# Mutating an antibody Fv against an archaeal ASCH domain

The target is an ASCH domain-containing protein from Archaea, and the binder is an antibody Fv. All structures and binding effects here are computed estimates, and none has been tested at the bench.

Target: MERINFDSEFVERIINGEKITTVRRGIKSYPVGRIVELTANGERFALAKVKKVVVKRVRELTDEDAIRDGFKSREELISALKRIYGDIRDDEFVTVVHFEVVK

Starting design: VH: QVQLVQSGAEVKKPGASVKVSCKASGYTFGIYKINWVRQAPGQGLEWMGWIRPIYGSTNYAQKVQGRVTMTADTSTSTAYMDLRSLRSDDTAVYYCARQERYDDGKYVRGLGVWGQGTTVTVSS VL: DIVMTQTPLSLSVTPGQPASISCKSSQSLTYFGRFTFLYWYLQKPGQPPQLLIYEVSNRFSGVPDRFSGSGSGTDFTLKISRVEAEDVGIYYCMQGDLVTPTFGQGTKVEIK

Folding the sequences together gives this model.
Amino acid sequence: MERINFDSEFVERIINGEKITTVRRGIKSYPVGRIVELTANGERFALAKVKKVVVKRVRELTDEDAIRDGFKSREELISALKRIYGDIRDDEFVTVVHFEVVK
Amino acid sequence: QVQLVQSGAEVKKPGASVKVSCKASGYTFGIYKINWVRQAPGQGLEWMGWIRPIYGSTNYAQKVQGRVTMTADTSTSTAYMDLRSLRSDDTAVYYCARQERYDDGKYVRGLGVWGQGTTVTVSS
Amino acid sequence: DIVMTQTPLSLSVTPGQPASISCKSSQSLTYFGRFTFLYWYLQKPGQPPQLLIYEVSNRFSGVPDRFSGSGSGTDFTLKISRVEAEDVGIYYCMQGDLVTPTFGQGTKVEIK
């Protein structure tokens, strides 16, 4: 079963339905329509169905993208991406993975 | 202000179908699950299922699996519950309720905003 | 399905006195070693239910601090430290796991 790993700080946001997407650096493939394991610190905490995968540039991220990702604003989302990935540029690609926790 | 407004009362015969609407306002509709809960006369609350409008994903209670379809129209911010093959024991008040995501900076997950209820009466 | 059992089913309380409602689940409500999805609702006469307590002990927005929740595993309690006339109604516990939420049968609270 394929896996998507998260920092442990996001586990509560995901379980509570606050975070229903993840934004990953680069252009990446995820299995739309299939069940994946959500993991933190190497441990599964949920199962989720991948609903949609959208590739866009960092500058194309919106407040709506941020709200789905569990943040209050685009500014908060961008700050988190910079914390996680360091020097992330406005023109580089990210992959927005939409998921629904099922178990 | 956050609000859920449901369609009016329905009277149906056994074997018919009913479709109850739940129009949302005052918040971003698509990202919150809408739950449906019913209450037969003099009885407790019974969860029927939920839909997440942005994805169209659903989860139904076993008791109504196969007879219920939950849908949503994000362009009108309206959720629907369609119950088919009605029986007299489907007589109830049907509520829609928004599953919360957070309150005062904390994650909640409880049913925090409820519609006014829709009475469905099934009689021969 | 997880069965939620409330006791008592009916409760008459002198105004200003405490009240306590028990809720027991047929299995542990602790998920992933850290989350307990146990909720309390009040349904006042003629109204839809309203959320009081989420995740065992947290008061929902606007809920007075005379309401408190406690418990773990399979045993949970809602307490009203000083019952007021506006607290009349039917109280429901609910488990809200990721699969199938279920409600307790309800506890009717009256003022005597």
């Amino acid at each position: 079963m394929e896996r998507i790993n998260f920092d442990s700080e996001f586990v509560e946001r995901i379980i509570n339905g606050e975070k229903i997407t993840t934004v990953r650096r680069g252009i990446k493939s995820y299995p739309v329509g299939r069940i994946v394991e959500l993991t933190a610190n190497g441990e599964r905490f949920a199962l989720a169905k991948v609903k949609k995968v959208v590739v866009k540039r960092v500058r194309e991220l919106t407040d709506e993208d941020a709200i789905r990702d569990g943040f209050k604003s685009r500014e908060e989302l961008i700050s988190a991406l910079k914390r996680i990935y360091g020097d992330i540029r406005d023109d580089e690609f990210v992959t927005v993975v939409h998921f629904e926790v099922v178990k | 202000q956050v609000q859920l407004v449901q369609s009016g009362a329905e009277v149906k015969k056994p074997g018919a179908s009913v479709k109850v609407s739940c129009k949302a306002s005052g918040y971003t509709f698509g990202i919150y699950k809408i739950n449906w809960v019913r209450q037969a006369p003099g009885q407790g609350l019974e969860w029927m299922g939920w839909i997440r409008p942005i994805y169209g994903s659903t989860n139904y209670a076993q008791k109504v699996q196969g007879r219920v379809t939950m849908t949503a129209d994000t362009s009108t911010s309206t959720a629907y519950m369609d119950l088919r093959s009605l029986r007299s024991d489907d007589t109830a008040v049907y509520y829609c309720a928004r599953q919360e995501r957070y309150d005062d900076g904390k994650y909640v997950r409880g049913l925090g905003v409820w519609g006014q209820g829709t009475t469905v009466t099934v009689s021969s | 399905d997880i069965v939620m059992t409330q006791t008592p089913l009916s409760l008459s309380v002198t105004p200003g006195q405490p009240a306590s409602i028990s809720c027991k689940s047929s299995q542990s409500l602790t998920y992933f070693g850290r989350f307990t999805f146990l909720y309390w609702y009040l349904q006042k006469p003629g109204q839809p239910p309203q959320l009081l307590i989420y995740e065992v002990s947290n008061r929902f927005s606007g809920v007075p601090d005379r309401f408190s929740g406690s418990g773990s595993g399979t045993d949970f309690t809602l307490k009203i430290s000083r019952v007021e006339a506006e607290d009349v109604g039917i109280y429901y516990c609910m488990q809200g796991d990721l699969v199938t939420p279920t409600f307790g049968q309800g506890t009717k609270v009256e003022i005597k």

Antibody residues carry H: or L: for heavy or light chain and are numbered sequentially along each chain. Target residues have no prefix.

In the starting model, CDR-H3 lies along the helix bearing E12, R13, I15 and N16 and the loop that follows, where H:R101 forms a salt bridge with E18. CDR-H2 covers I20 and the neighboring strands, with H:R52 paired to E100 and H:Y55 against H98. From CDR-L1, L:F32, L:F35 and L:F37 gather around I15. Each mutant is compared with its parent, the best design so far.

## Mutant 1

Here we examine Y to F at position L:31, which enhances predicted binding. Neither ring makes steady contact with the target, so the contacts do not explain the gain from removing this CDR-L1 hydroxyl. The mutant becomes the parent.

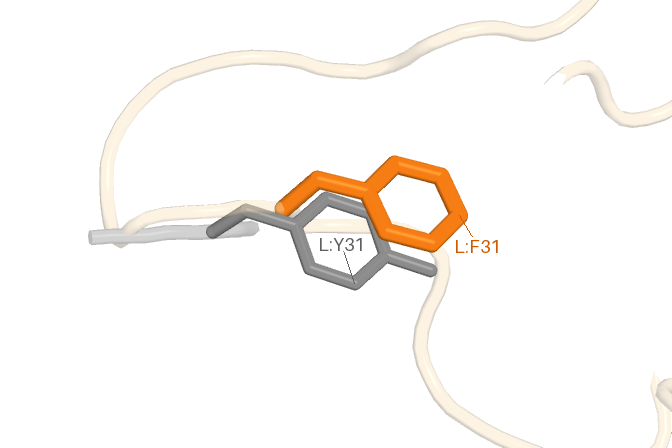
Y to F at L:31, with the old side chain gray and the new one orange; target residues, blue in other close-ups, are too distant to be drawn. These views use one predicted model apiece and draw its polar contacts as dashes; some don't hold up in repeat predictions, and the text doesn't count them.

## Mutant 2

Between the parent and the mutant with K to R at position H:33, neither is the better predicted binder. The CDR-H1 lysine only grazes E100, whereas arginine forms a salt bridge with it and hydrogen-bonds to the V101 backbone. The chemistry suits this acidic spot but brings no clear gain, and the parent stays.

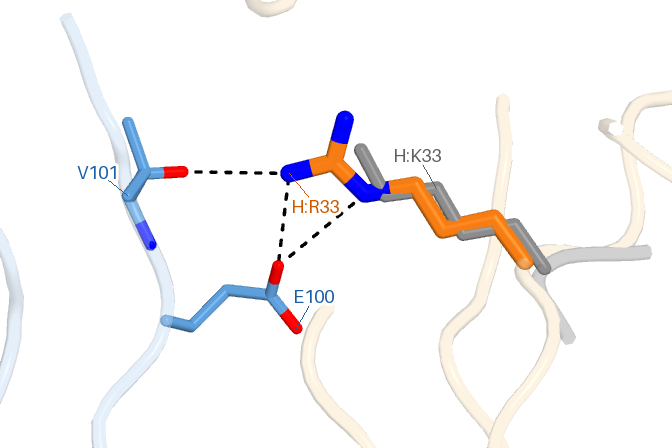
K to R at H:33, beside E100 and V101.

## Mutant 3

Carrying Y to H at position H:55 and R to H at position H:101, the modeled complex appears far less stable than the parent's. H:Y55 normally packs against I20, K51, H98 and E100, and hydrogen-bonds to H98 and the I20 backbone. H:R101 pairs with E18 and bonds to the G17 backbone. Histidine is shorter than either and mostly uncharged, so both sites could suffer. The mutant has no reliable pose and is dropped.

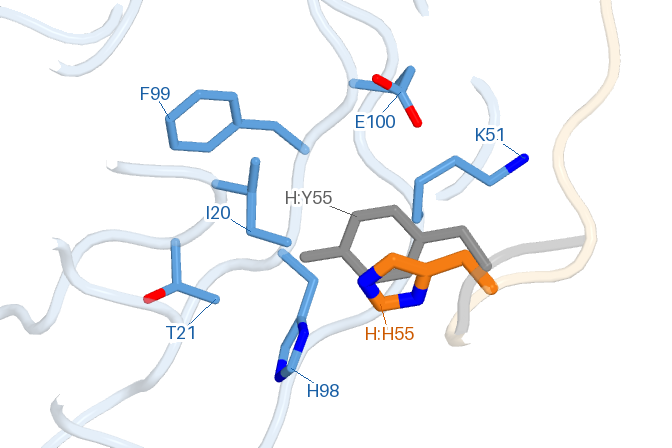
Y to H at H:55, overlaid on the parent's pose near I20, K51, H98 and E100.

## Mutant 4

Y to F at position H:102 is a large loss for predicted binding. This CDR-H3 tyrosine packs on E18 and hydrogen-bonds to it through its own backbone. Phenylalanine could in principle do both, yet its placement is uncertain, and the contacts leave the loss unexplained. We keep the tyrosine.

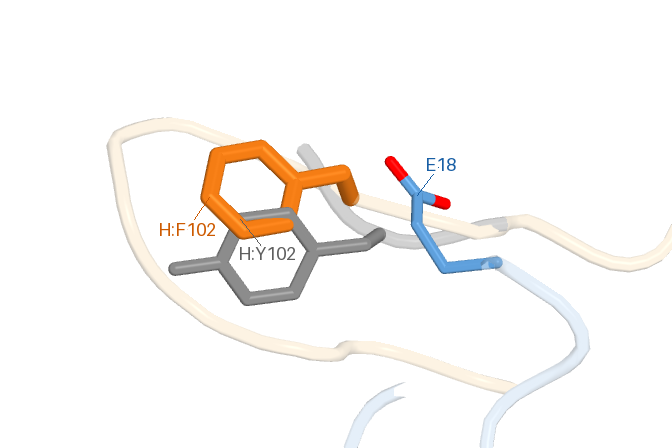
Y to F at H:102, beside E18.

## Mutant 5

The predicted effect of Y to L at position H:55 with Y to W at position H:107 is much weaker engagement. Leucine cannot supply the first tyrosine's side-chain hydrogen bonding, and tryptophan may be too bulky where the second rests on E12 and N16. With no trustworthy pose, we cannot separate the two. Neither is kept.

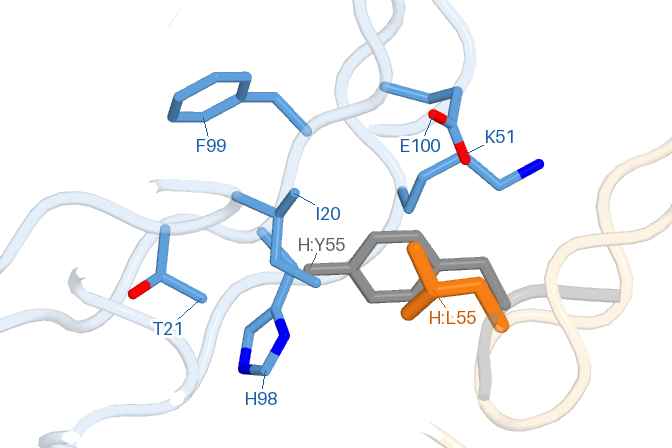
Y to L at H:55, overlaid on the parent's pose near I20, K51, H98 and E100.

## Mutant 6

With R to D at position H:109 and F to M at position L:37, binding is predicted to fall sharply. In the parent, H:R109 packs on N16 and hydrogen-bonds to the I15 backbone, while L:F37 brushes both residues. Aspartate is short and cannot donate to a backbone carbonyl, a plausible cause, though methionine may contribute. No convincing pose emerges, and the parent stands.

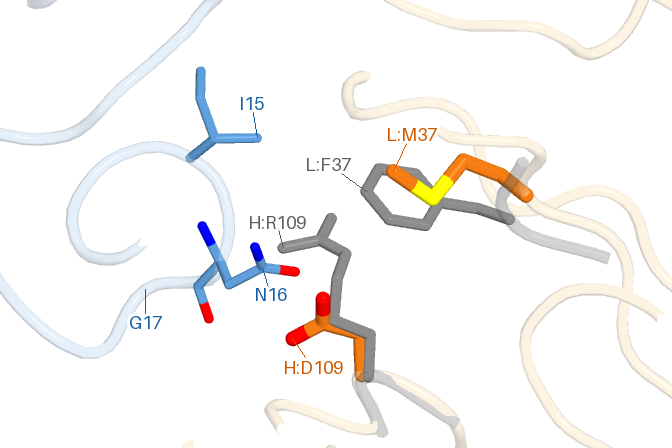
R to D at H:109 and F to M at L:37, overlaid on the parent's pose near I15, N16 and G17.

## Mutant 7

Next come R to L at position H:52 and Y to L at position H:107, which greatly diminish predicted binding. Leucine cannot replace the H:R52 salt bridge to E100, and it offers E12 and N16 less surface than tyrosine does. Either could matter, but the mutant cannot be placed reliably. Both are discarded.

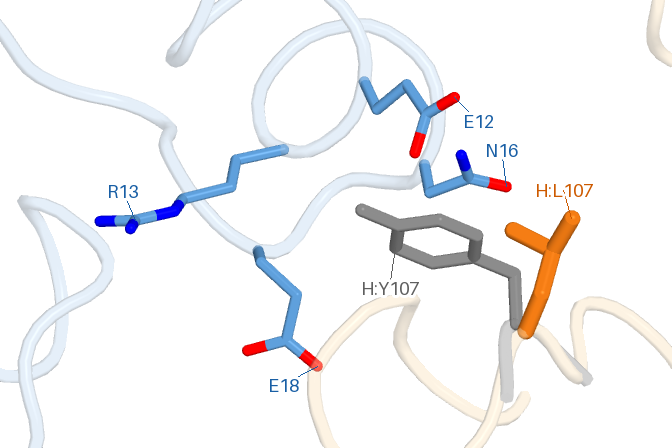
Y to L at H:107, overlaid on the parent's pose near E12, R13, N16 and E18.

## Mutant 8

Of the parent and the mutant with R to N at position H:101, the parent is by far the better predicted binder. Asparagine still packs on E18, and its backbone bonds to N16, but the E18 salt bridge and the bond to G17 disappear. As this is a lone mutation, it suggests that arginine's reach and charge matter in this parent, which we retain.

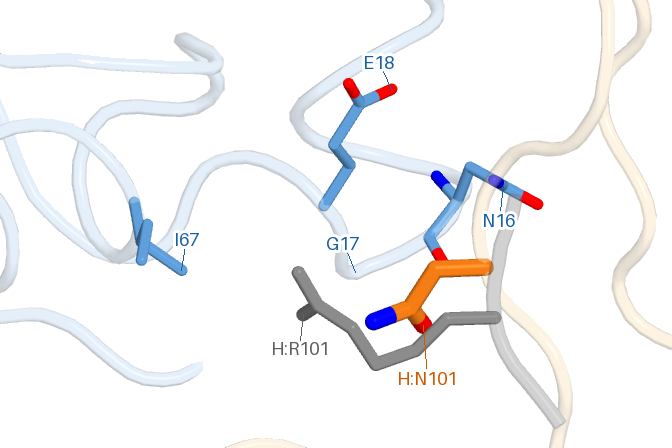
R to N at H:101, among N16, G17, E18 and I67.

## Mutant 9

With Y to F at position H:55 and F to Y at position L:35, the modeled complex looks much less stable. One mutation removes the hydroxyl available to H98 and the I20 backbone. The other adds a hydroxyl to a ring packed on E12 and the nonpolar I15. Either could be costly, and no dependable pose decides between them. The parent is unchanged.

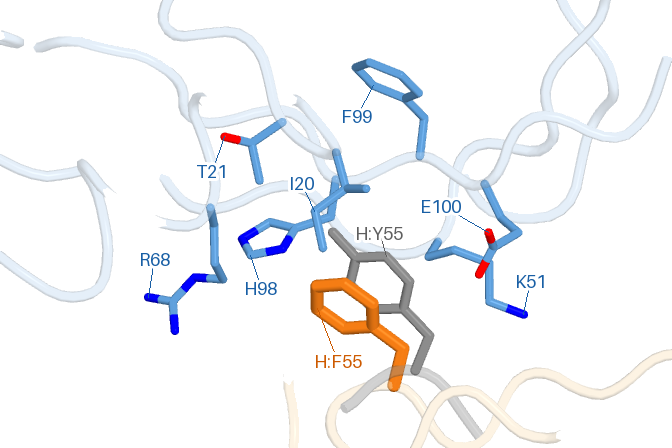
Y to F at H:55, overlaid on the parent's pose near I20, K51, H98 and E100.

## Mutant 10

R to S at position L:34 is a major predicted loss for binding. This CDR-L1 arginine only skims V11 and E12, too little to explain why the mutant lacks a credible pose. Longer-range attraction to E12 or an effect on loop shape is conceivable. The arginine stays.

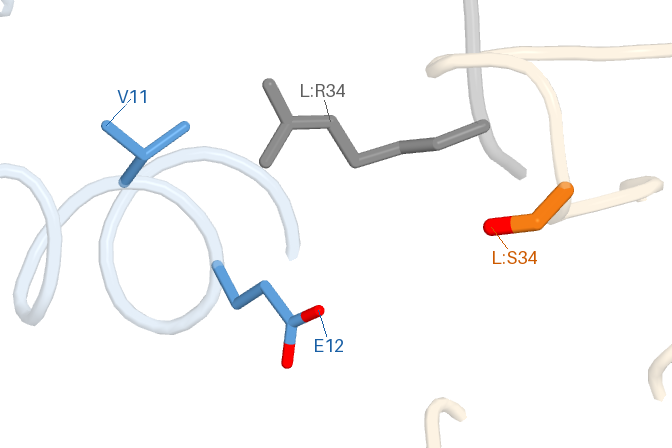
R to S at L:34, overlaid on the parent's pose near V11 and E12.

## Mutant 11

Combining K to R at position H:33 with V to H at position H:108 improves predicted engagement. H:R33 again reaches E100 and the V101 backbone, and H:H108 lightly touches N16, where valine had no steady contact. Nearby, H:R101 gains packing on G17 and H:Y107 a hydrogen bond to R13. Since the arginine alone was neutral, the gain probably needs the histidine, by itself or in combination. Both pass into the new parent.

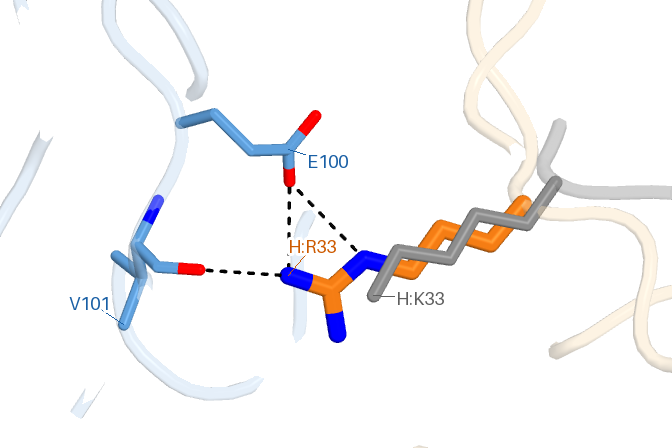
K to R at H:33, with E100 and V101.

## Mutant 12

With R to S at position H:109 and F to I at position L:37, binding is expected to be reduced. Serine loses the bond to the I15 backbone and scarcely reaches N16, while isoleucine gives up the ring's packing on I15. Both smaller side chains seem to fall short of the helix, and neither is carried forward.

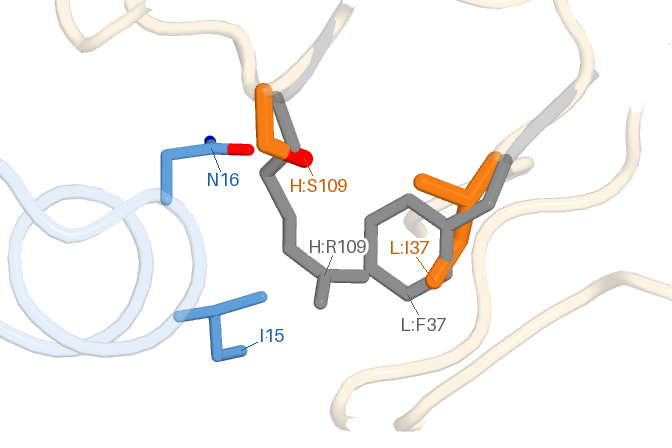
R to S at H:109 and F to I at L:37, near I15 and N16.

## Mutant 13

Here the mutations are R to E at position H:33 and Y to L at position H:107, and predicted binding is strongly diminished. Glutamate would put a negative charge beside E100 in place of a salt bridge. Leucine removes a ring that now spans E12, R13, N16 and E18 and hydrogen-bonds to R13. The pose is uncertain, so both explanations are inferences. The parent remains.

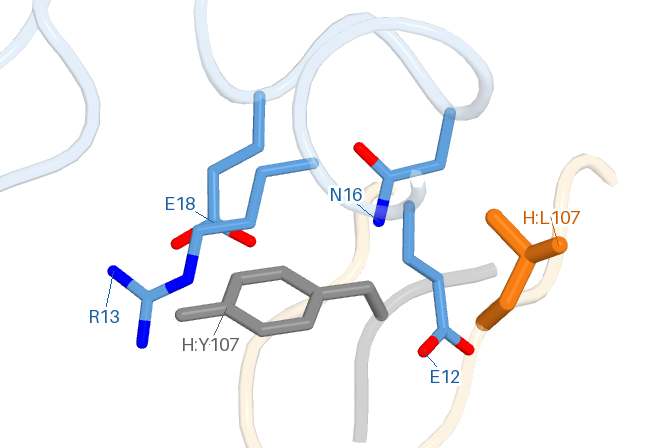
Y to L at H:107, near E12, R13, N16 and E18.

## Mutant 14

Between the parent and the mutant with F to N at position H:29 and P to G at position L:101, the mutant is the better predicted binder. Neither old residue touches the target steadily; the asparagine only brushes E64, and the CDR-L3 glycine makes no steady contact.

The larger changes lie elsewhere. H:I31 gains packing on I67 and R68, and H:Y32 hydrogen-bonds to E18, while H:R101 loses its G17 contacts and its bond to the E18 backbone. CDR-H1 may have settled closer to the target, though we cannot say which mutation is responsible. Both enter the new parent.

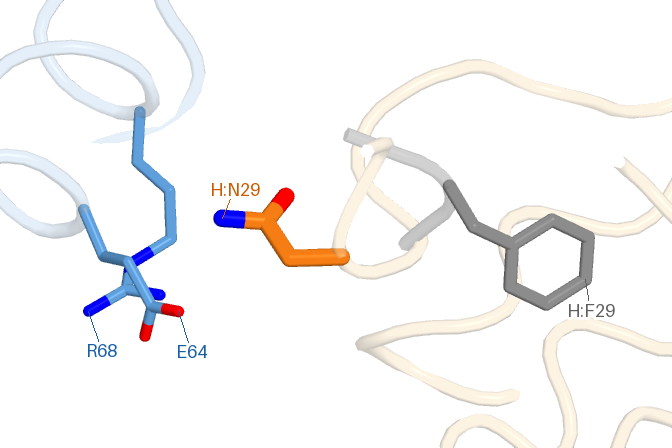
F to N at H:29, near E64 and R68, with the old binder overlaid on the new pose.

## Mutant 15

Carrying Y to H at position H:32 and F to T at position L:37, the modeled complex appears far less stable. Histidine loses the tyrosine's packing and hydrogen bond with E18, threonine loses contact with I15, and H:R101 comes off I67. Both replacements are probably too short, and the parent is kept.

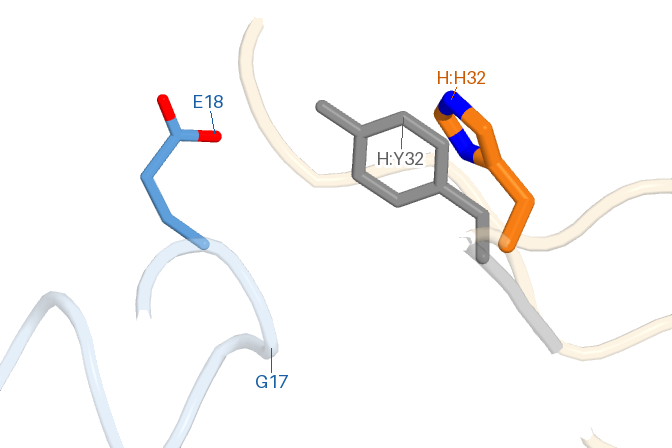
Y to H at H:32, near G17 and E18.

## Mutant 16

Y to W at position H:55 with F to L at position L:37 is a large loss for predicted binding. Tryptophan still packs on I20, K51, H98 and F99 and adds E100, but the hydrogen bonds to H98 and the I20 backbone are gone. Leucine no longer holds I15, and H:Y107 slips off E12. The extra bulk apparently does not offset these losses, and neither mutation is kept.

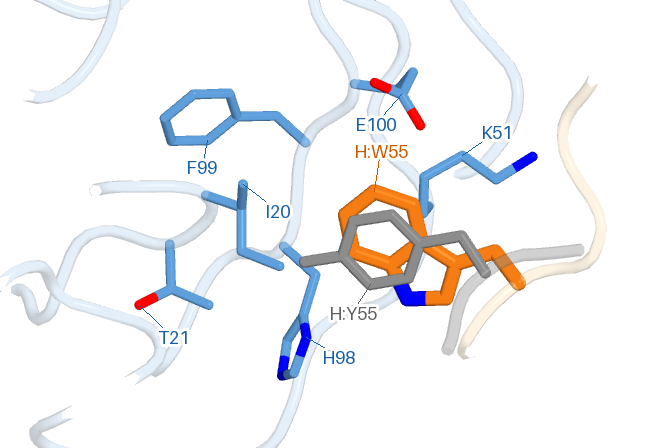
Y to W at H:55, among I20, K51, H98, F99 and E100.

## The final design

Mutant 14 is the best overall, with a confidently modeled interface and far better predicted binding than the start. It carries L:F31, H:R33, H:H108, H:N29 and L:G101.

Final design: VH: QVQLVQSGAEVKKPGASVKVSCKASGYTNGIYRINWVRQAPGQGLEWMGWIRPIYGSTNYAQKVQGRVTMTADTSTSTAYMDLRSLRSDDTAVYYCARQERYDDGKYHRGLGVWGQGTTVTVSS VL: DIVMTQTPLSLSVTPGQPASISCKSSQSLTFFGRFTFLYWYLQKPGQPPQLLIYEVSNRFSGVPDRFSGSGSGTDFTLKISRVEAEDVGIYYCMQGDLVTGTFGQGTKVEIK

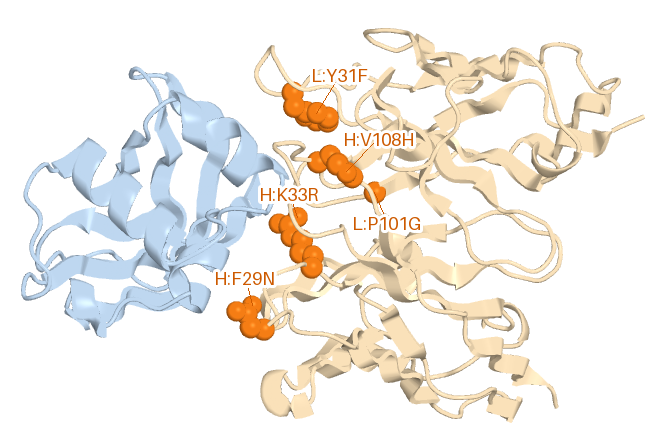
The final complex, with the target pale blue, the binder pale orange and side chains that differ from the start as orange spheres.

## What this target wants

The predictions favor positive charge facing E100, from H:R52 and H:R33, and tyrosines that combine packing with hydrogen bonding: H:Y55 at I20 and H98, H:Y107 along the R13 helix, and H:Y32 at E18. Around I15, they favor phenylalanines at L:35 and L:37 and a long hydrogen-bond donor, H:R109, for the backbone. These positions were mostly changed in pairs, so their individual weights are uncertain.

Single mutations argue for keeping H:Y102, L:R34 and H:R101, although the last ends up packing on I67 without its E18 salt bridge. The models disfavor acidic residues at H:33 or H:109, smaller side chains against I15, and even conservative replacements for the interface tyrosines. Every predicted gain involves a position with little or no direct contact, which favors keeping the central contacts and exploring around them.